Engineer: The target is Sphingorhabdus TsaE, a tRNA threonylcarbamoyladenosine biosynthesis protein: MIVRTEAEMERLGFDLAGRVGPGQLVTLSGPLGAGKTVLSRAILRALGFDGDVSSPTYAIIHEYDEPAMRMPVVHADLYRLKAPGELYELGLFDDQASLKLVEWPEMGGQALLRVDVAITITPLADGSREVTINEKGM

The starting design is a 63-residue minibinder: MPKKSVKFRILESVLKEDPRFTEEVRRRIIEWMKEKGLEIRGRVFFFDSPEDYEEFLRRFFKQ

Modelled complex:
Amino acid sequence: MIVRTEAEMERLGFDLAGRVGPGQLVTLSGPLGAGKTVLSRAILRALGFDGDVSSPTYAIIHEYDEPAMRMPVVHADLYRLKAPGELYELGLFDDQASLKLVEWPEMGGQALLRVDVAITITPLADGSREVTINEKGM
Amino acid sequence: MPKKSVKFRILESVLKEDPRFTEEVRRRIIEWMKEKGLEIRGRVFFFDSPEDYEEFLRRFFKQ
């Protein structure tokens, strides 16, 4: 599908939140600035997180678990991961109940082969984004 | 009534890319985290709140 604005990306995130469930693994692929974080934040907000979604320096994993949320969420950005083995040390999968939103999944190697929803965002020459959603991962 | 809604995890390997992360600073971080009751698991540093994380950055990585 073609997404032309940040508002459209946010709407897509809201719709995706209705199609995800506890414990699922959602991956977001694409180059820097493609909109992965915009989409991740939109999903998180649609699930009931109304706080400030900041991106602190050095943090790889952010855990969101509030009573108002439909499910707990773990948001991971693997851009700075040095080796796939470090993903196990981070404990990304320790909480079976949490929805996992993982940006840069290619850095996680074989740990991320069992994906429930794989999202790829490709910037186009006109400034829009092509978004591909595969709801049966590898 | 602030919510304890966001926790963070940092890898030591990512911190090592910052030249301010010396062996001395590493030891001071570990000691401070113990005083705060924050978890360290192997090479992963766990922060329970944005406030703790901001204090961490200010204390050890302030310019």
């Amino acid at each position: 599908m073609i997404v032309r604005t940040e508002a459209e990306m946010e709407r897509l995130g809201f719709d995706l939140a209705g199609r995800v469930g506890p414990g699922q693994l959602v991956t977001l692929s694409g180059p820097l600035g493609a909109g992965k974080t915009v989409l991740s934040r939109a999903i998180l907000r649609a699930l009931g997180f109304d706080g400030d979604v900041s991106s602190p320096t050095y943090a790889i994993i952010h855990e969101y678990d509030e009573p108002a949320m439909r499910m707990p969420v773990v948001h991971a950005d693997l851009y700075r991961l040095k080796a796939p083995g470090e993903l196990y040390e981070l404990g990304l999968f320790d909480d079976q109940a949490s929805l996992k939103l993982v940006e840069w999944p290619e850095m996680g190697g074989q740990a991320l082969l069992r994906v429930d929803v794989a999202i790829t965002i490709t910037p186009l020459a006109d400034g829009s984004r092509e978004v591909t959603i595969n709801e049966k991962g590898m | 009534m602030p919510k304890k809604s966001v926790k963070f995890r940092i890898l030591e390997s990512v911190l090592k890319e910052d030249p301010r992360f010396t062996e001395e600073v590493r030891r001071r971080i570990i000691e401070w985290m113990k005083e705060k009751g924050l978890e360290i698991r192997g090479r992963v540093f766990f922060f329970d709140s944005p406030e703790d994380y901001e204090e961490f950055l200010r204390r050890f990585f302030k310019q």

Where do they meet?

Analyst: The binder's first strand pairs with the target strand running from I60 to Y64. Binder helices gather around Y58, on a neighbouring target loop, and other side chains reach a target helix bearing E86, E89 and L90. Every structure here is a computational estimate, as is every gain, loss or lack of change.

Engineer: Take the starting design as the parent sequence. Does F61→K weaken or strengthen its association with the target?

Analyst: Neither, by prediction. F61, in the binder's third helix, rests against target Y58, while lysine finds no lasting partner. The binder's F60 moves onto Y58, which may compensate. The parent sequence stays.

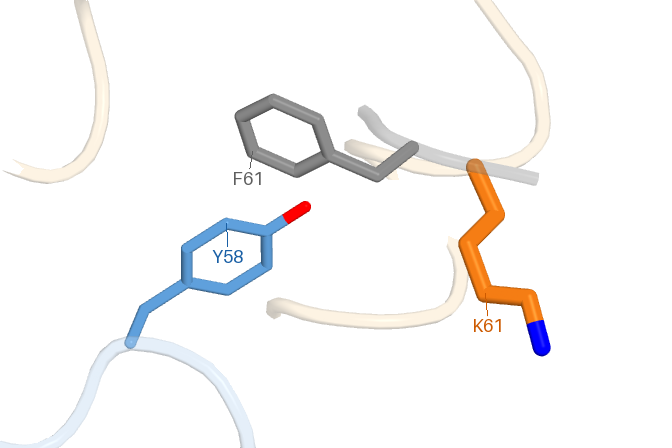
F61→K beside target Y58, with the old side chain gray, the new one orange and target residues blue. Dashes in these pictures mark polar contacts in a single prediction; a bond that most other predictions lack is treated as absent in the text.

Engineer: Would R9→K/R43→V bind less well than the parent sequence?

Analyst: Yes, it is predicted to. Lysine at binder strand position 9 keeps the backbone pairing and the salt bridge to target E63, but loses arginine's hydrogen bond to the target's G91 backbone. In a binder loop, valine gives up R43's salt bridge to target E89. Either lost polar contact could be responsible.

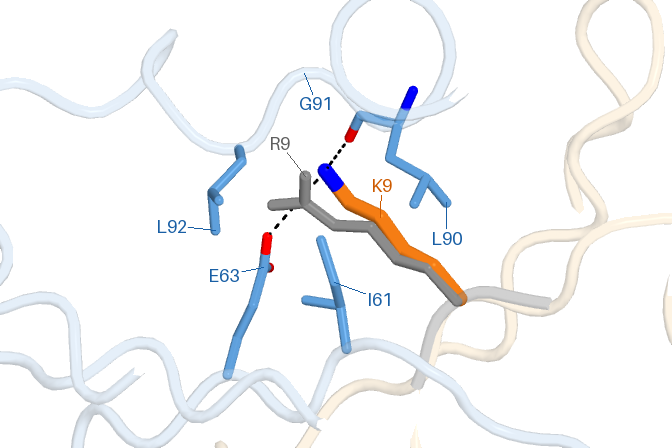
R9→K with target I61, E63, L90, G91 and L92.

Engineer: I'm thinking about L11→F. Worth it?

Analyst: Probably not; binding is predicted to fall. L11, on the binder's first strand, nestles against target I60, E86 and L90. Phenylalanine keeps the last two and trades I60 for E89. A broad, rigid ring may fit poorly between the target's strand and helix.

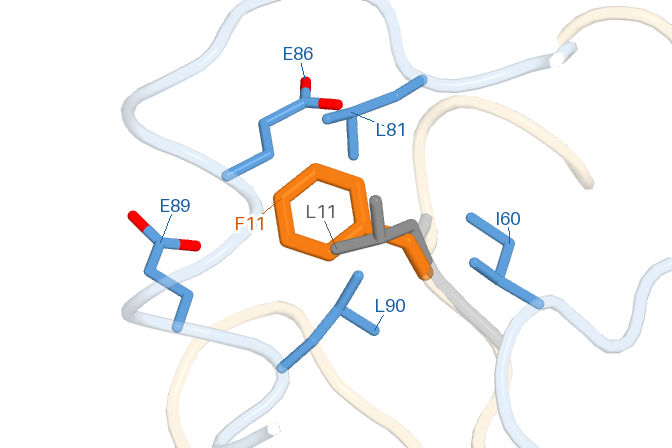
L11→F with target I60, L81, E86, E89 and L90.

Engineer: So if I introduce V6→A/R9→A, does binding go down?

Analyst: Yes, predicted binding drops sharply, and the binder has no reliable placement. On its first strand, V6 normally covers target F49 and Y64, while R9 bridges to E63 and hydrogen-bonds to the backbone of L90 and G91. Alanines are probably too short for these jobs, though the two losses can't be separated.

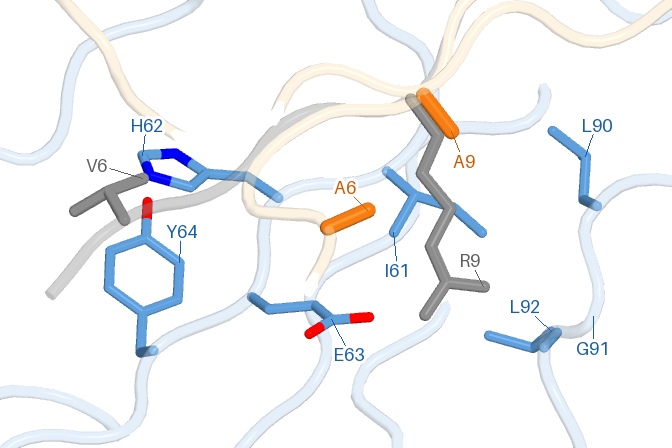
V6→A/R9→A with target I61, H62, E63, Y64, L90, G91 and L92.

Engineer: Rank L57→K against the parent sequence. Which binds more strongly?

Analyst: Neither; they look equivalent in the predictions. L57, in the binder's third helix, leans on target Y58, and lysine lets that contact go. Several other binder residues surround the ring, so this one seems dispensable. The parent sequence stays.

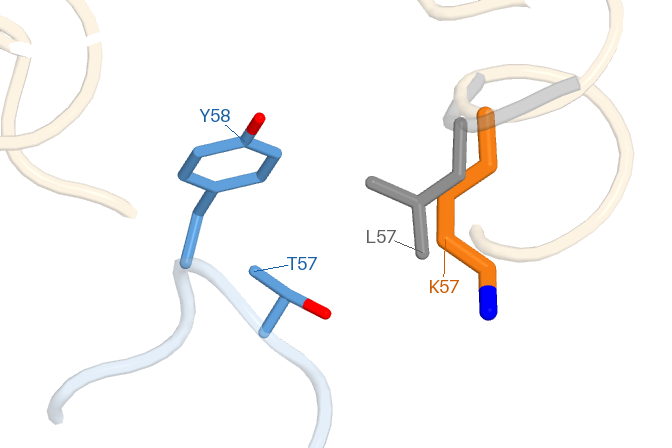
L57→K with target T57 and Y58.

Engineer: If K7→R/I10→V were adopted, would it be worth keeping?

Analyst: Yes, predicted binding improves, and this becomes the parent sequence. Both swaps lie on the binder's first strand. Arginine keeps lysine's backbone pairing and packing with target E63 and adds a salt bridge, plausibly through the reach of its guanidinium group. The smaller valine still touches target Y58 and picks up A59. Either swap could contribute.

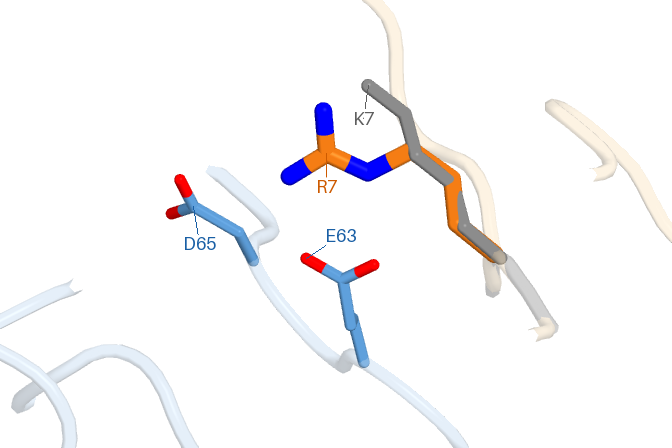
K7→R with target E63 and D65.

Engineer: Does F8→V/V44→Y weaken or strengthen the association?

Analyst: It weakens it greatly in the prediction, leaving no trustworthy bound structure. In the parent sequence, F8 on the binder's first strand spreads over target P56, A59 and H62, and V44 on its second strand meets target E89 and L90. Shrinking one may leave a hollow and enlarging the other may cause crowding, but that is conjecture.

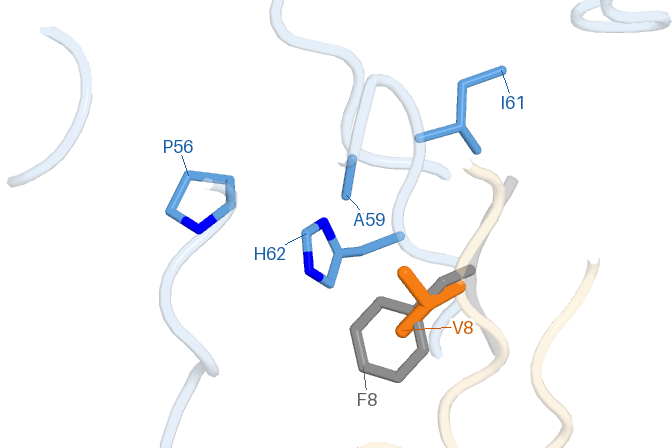
F8→V with target P56, A59, I61 and H62.

Engineer: Would L11→I bind less well than the parent sequence?

Analyst: No, it is expected to bind better, and it is carried forward. Isoleucine touches target E86, E89 and L90 and leaves I60, just as phenylalanine does, so those partners don't explain their opposite outcomes. Its compact, β-branched shape may suit the strand. Elsewhere, binder R43 gains a salt bridge to target E86, and binder S13 and Y53 settle against target K82 and A59, respectively.

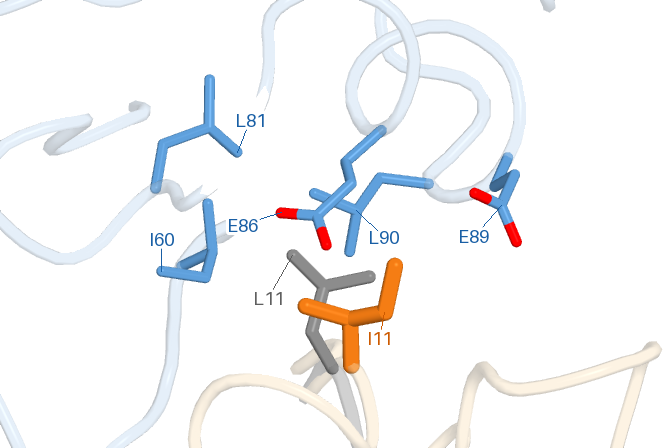
L11→I with target I60, L81, E86, E89 and L90.

Engineer: What about S13→E/V14→E? Worth it?

Analyst: Probably not; a large fall in binding is predicted. In the binder's first helix, S13 hydrogen-bonds to target E86, and V14 sits among target Y58, I60 and R80. Glutamate at 13 loses that bond and brings like charges near each other. Glutamate at 14 bridges to R80 but leaves Y58, putting charge on a largely nonpolar patch. Both could hurt, and new contacts from binder S5 to target D65 and E66 don't rescue the design.

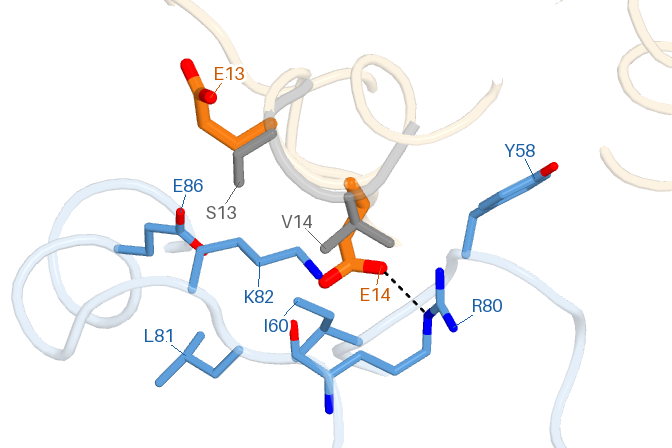
S13→E/V14→E with target Y58, I60, R80, L81, K82 and E86.

Engineer: If I introduce R20→N, does binding go down?

Analyst: No, it holds steady in the prediction. R20, in a binder loop, only grazes target Y58, so little seems to be lost when asparagine makes no regular contact. The swap isn't kept.

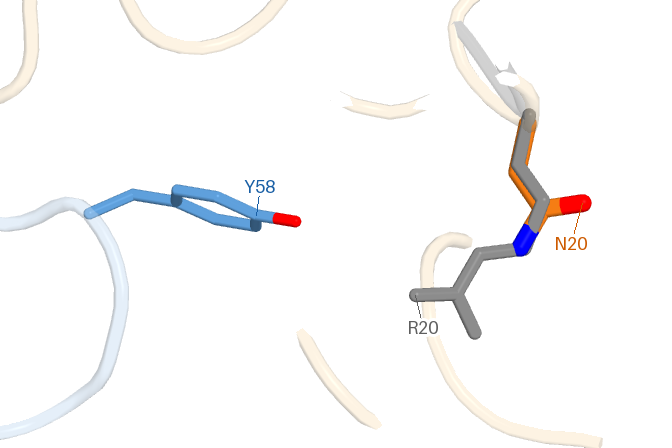
R20→N beside target Y58.

Engineer: Which ranks higher for binding, E17→D or the parent sequence?

Analyst: Neither; their computed binding is about equal. E17, in the binder's first helix, forms salt bridges with target R80 and K82. The shorter aspartate holds only K82, which apparently suffices. The parent sequence keeps glutamate.

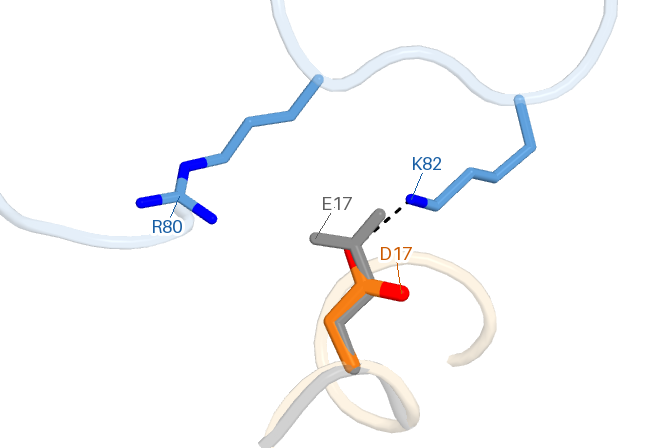
E17→D with target R80 and K82.

Engineer: Would R7→Y be worth keeping for binding purposes?

Analyst: No, predicted binding declines steeply. Tyrosine preserves the binder strand's backbone pairing and packing with target E63, but cannot form the salt bridge. That suggests this acidic spot prefers a positive partner.

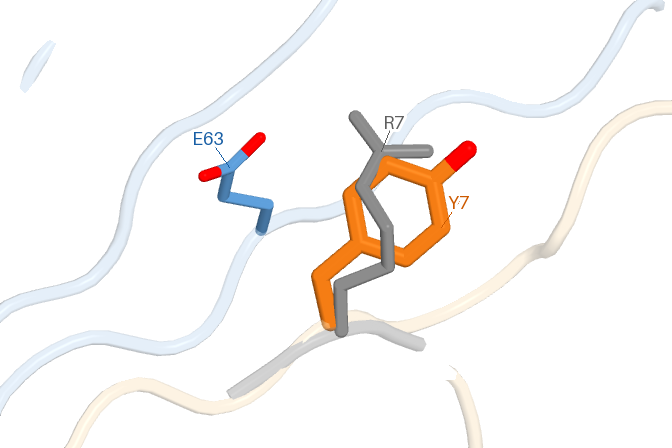
R7→Y beside target E63.

Engineer: Does K4→G/V25→T weaken or strengthen the association?

Analyst: It is predicted to strengthen it, giving a new parent sequence. Glycine, in the binder's opening loop, gives up K4's salt bridge to target D50 and its packing on D50 and E66. Next door, binder S5 now pairs its backbone with target D65 and hydrogen-bonds to E66, so a more flexible loop may let the strand pairing extend. Position 25, in the binder's second helix, has no lasting target contact either way, but its contribution can't be excluded.

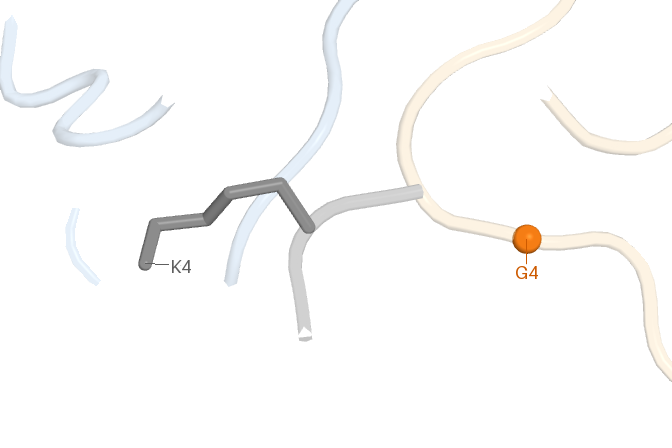
K4→G, with the old binder laid onto the new pose and no target residue close enough to be drawn.

Engineer: Would F8→M/Y53→L bind less well than the parent sequence?

Analyst: Yes, less well, according to the prediction. Methionine on the binder's first strand keeps target A59 and H62 but loses P56. Leucine in its third helix still touches P56, but lacks the hydroxyl for Y53's hydrogen bonds to the target backbone at T57 and A59. Binder R7 also loses its salt bridge. The aromatic pair seems to fit this loop better, though neither swap can be singled out.

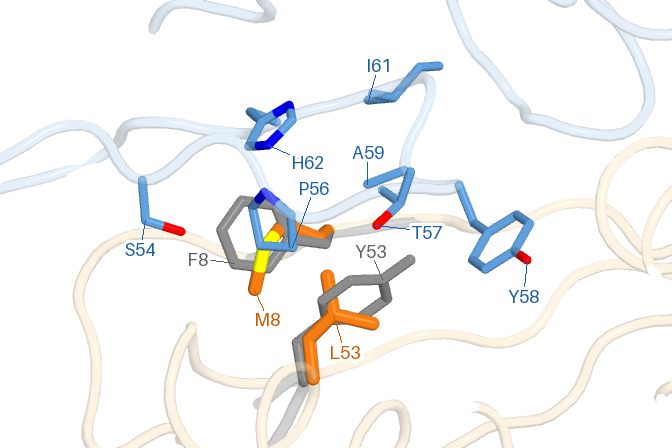
F8→M/Y53→L with target S54, P56, T57, Y58, A59, I61 and H62.

Engineer: I'm considering R7→L. Worth it?

Analyst: Probably not; binding is predicted to fall a long way. Like tyrosine, leucine keeps the pairing and packing with target E63 without the salt bridge. Binder S5 also lets go of target D65 and E66. Charge looks like the common factor, although the starting lysine lacks that bridge too, so the bridge alone may not explain the size of the drop.

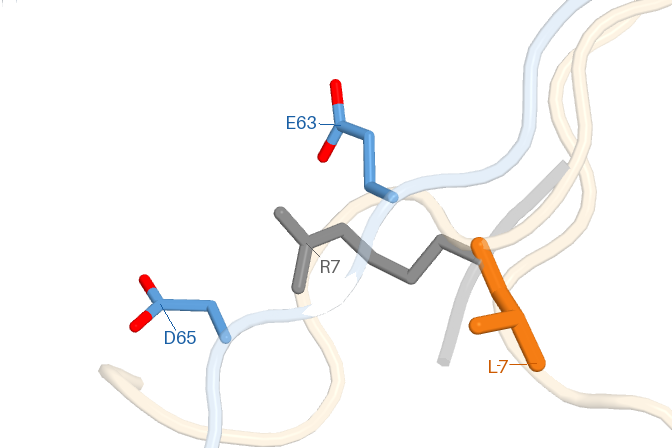
R7→L with target E63 and D65.

Engineer: And if I introduce L15→F/D18→M, does binding go down?

Analyst: Yes, modelled binding drops. L15, in the binder's first helix, lies against target Y58, and D18 in the following loop hydrogen-bonds to it. Neither replacement stays in contact. Tyrosine offers both a ring and a hydroxyl, and this design appears to give up a well-fitted partner for each.

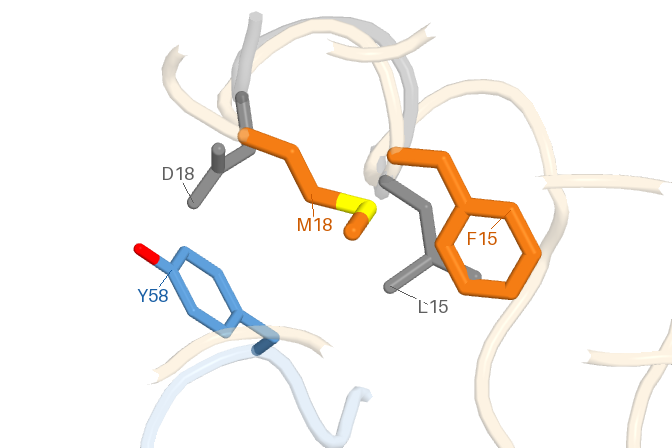
L15→F/D18→M beside target Y58.

Engineer: Which design comes out best overall?

Analyst: The one carrying K4→G/K7→R/I10→V/L11→I/V25→T. It is predicted to bind far better than the start, with a confidently modelled interface: MPKGSVRFRVIESVLKEDPRFTEETRRRIIEWMKEKGLEIRGRVFFFDSPEDYEEFLRRFFKQ

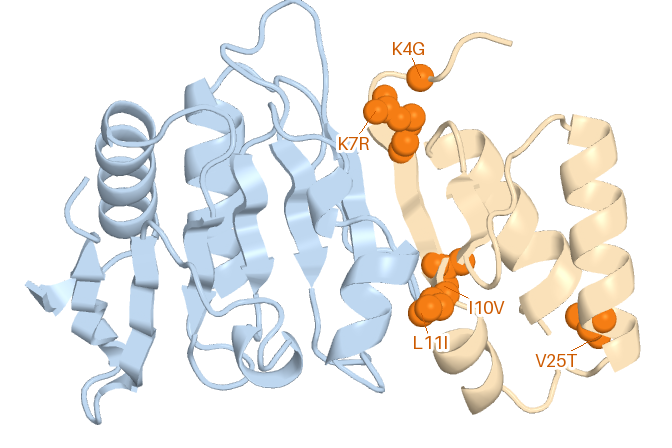
The whole final complex, with the target pale blue, the binder pale orange and side chains that differ from the start as orange spheres.

Engineer: So what does this target want from a binder?

Analyst: The predictions favor a strand paired along the target's I60 to D65, with arginines at binder positions 7 and 9 facing target E63. They favor nonpolar valine at 6, phenylalanine at 8 and compact isoleucine at 11, with a flexible residue at 4 possibly helping.

Around the target's Y58 loop, they favor keeping binder V14 and L15 for packing and D18 and Y53 for hydrogen bonds. Toward the target's helix, the best design retains binder S13, R43 and V44. Much of this rests on paired swaps, so individual roles are less certain. Binder positions 20, 57 and 61 each tolerate the polar swap tried, and 17 accepts either acid.

The predictions argue against an uncharged side chain at 7, a ring at 11, glutamates together at 13 and 14, and trimming the side chains that anchor the strand.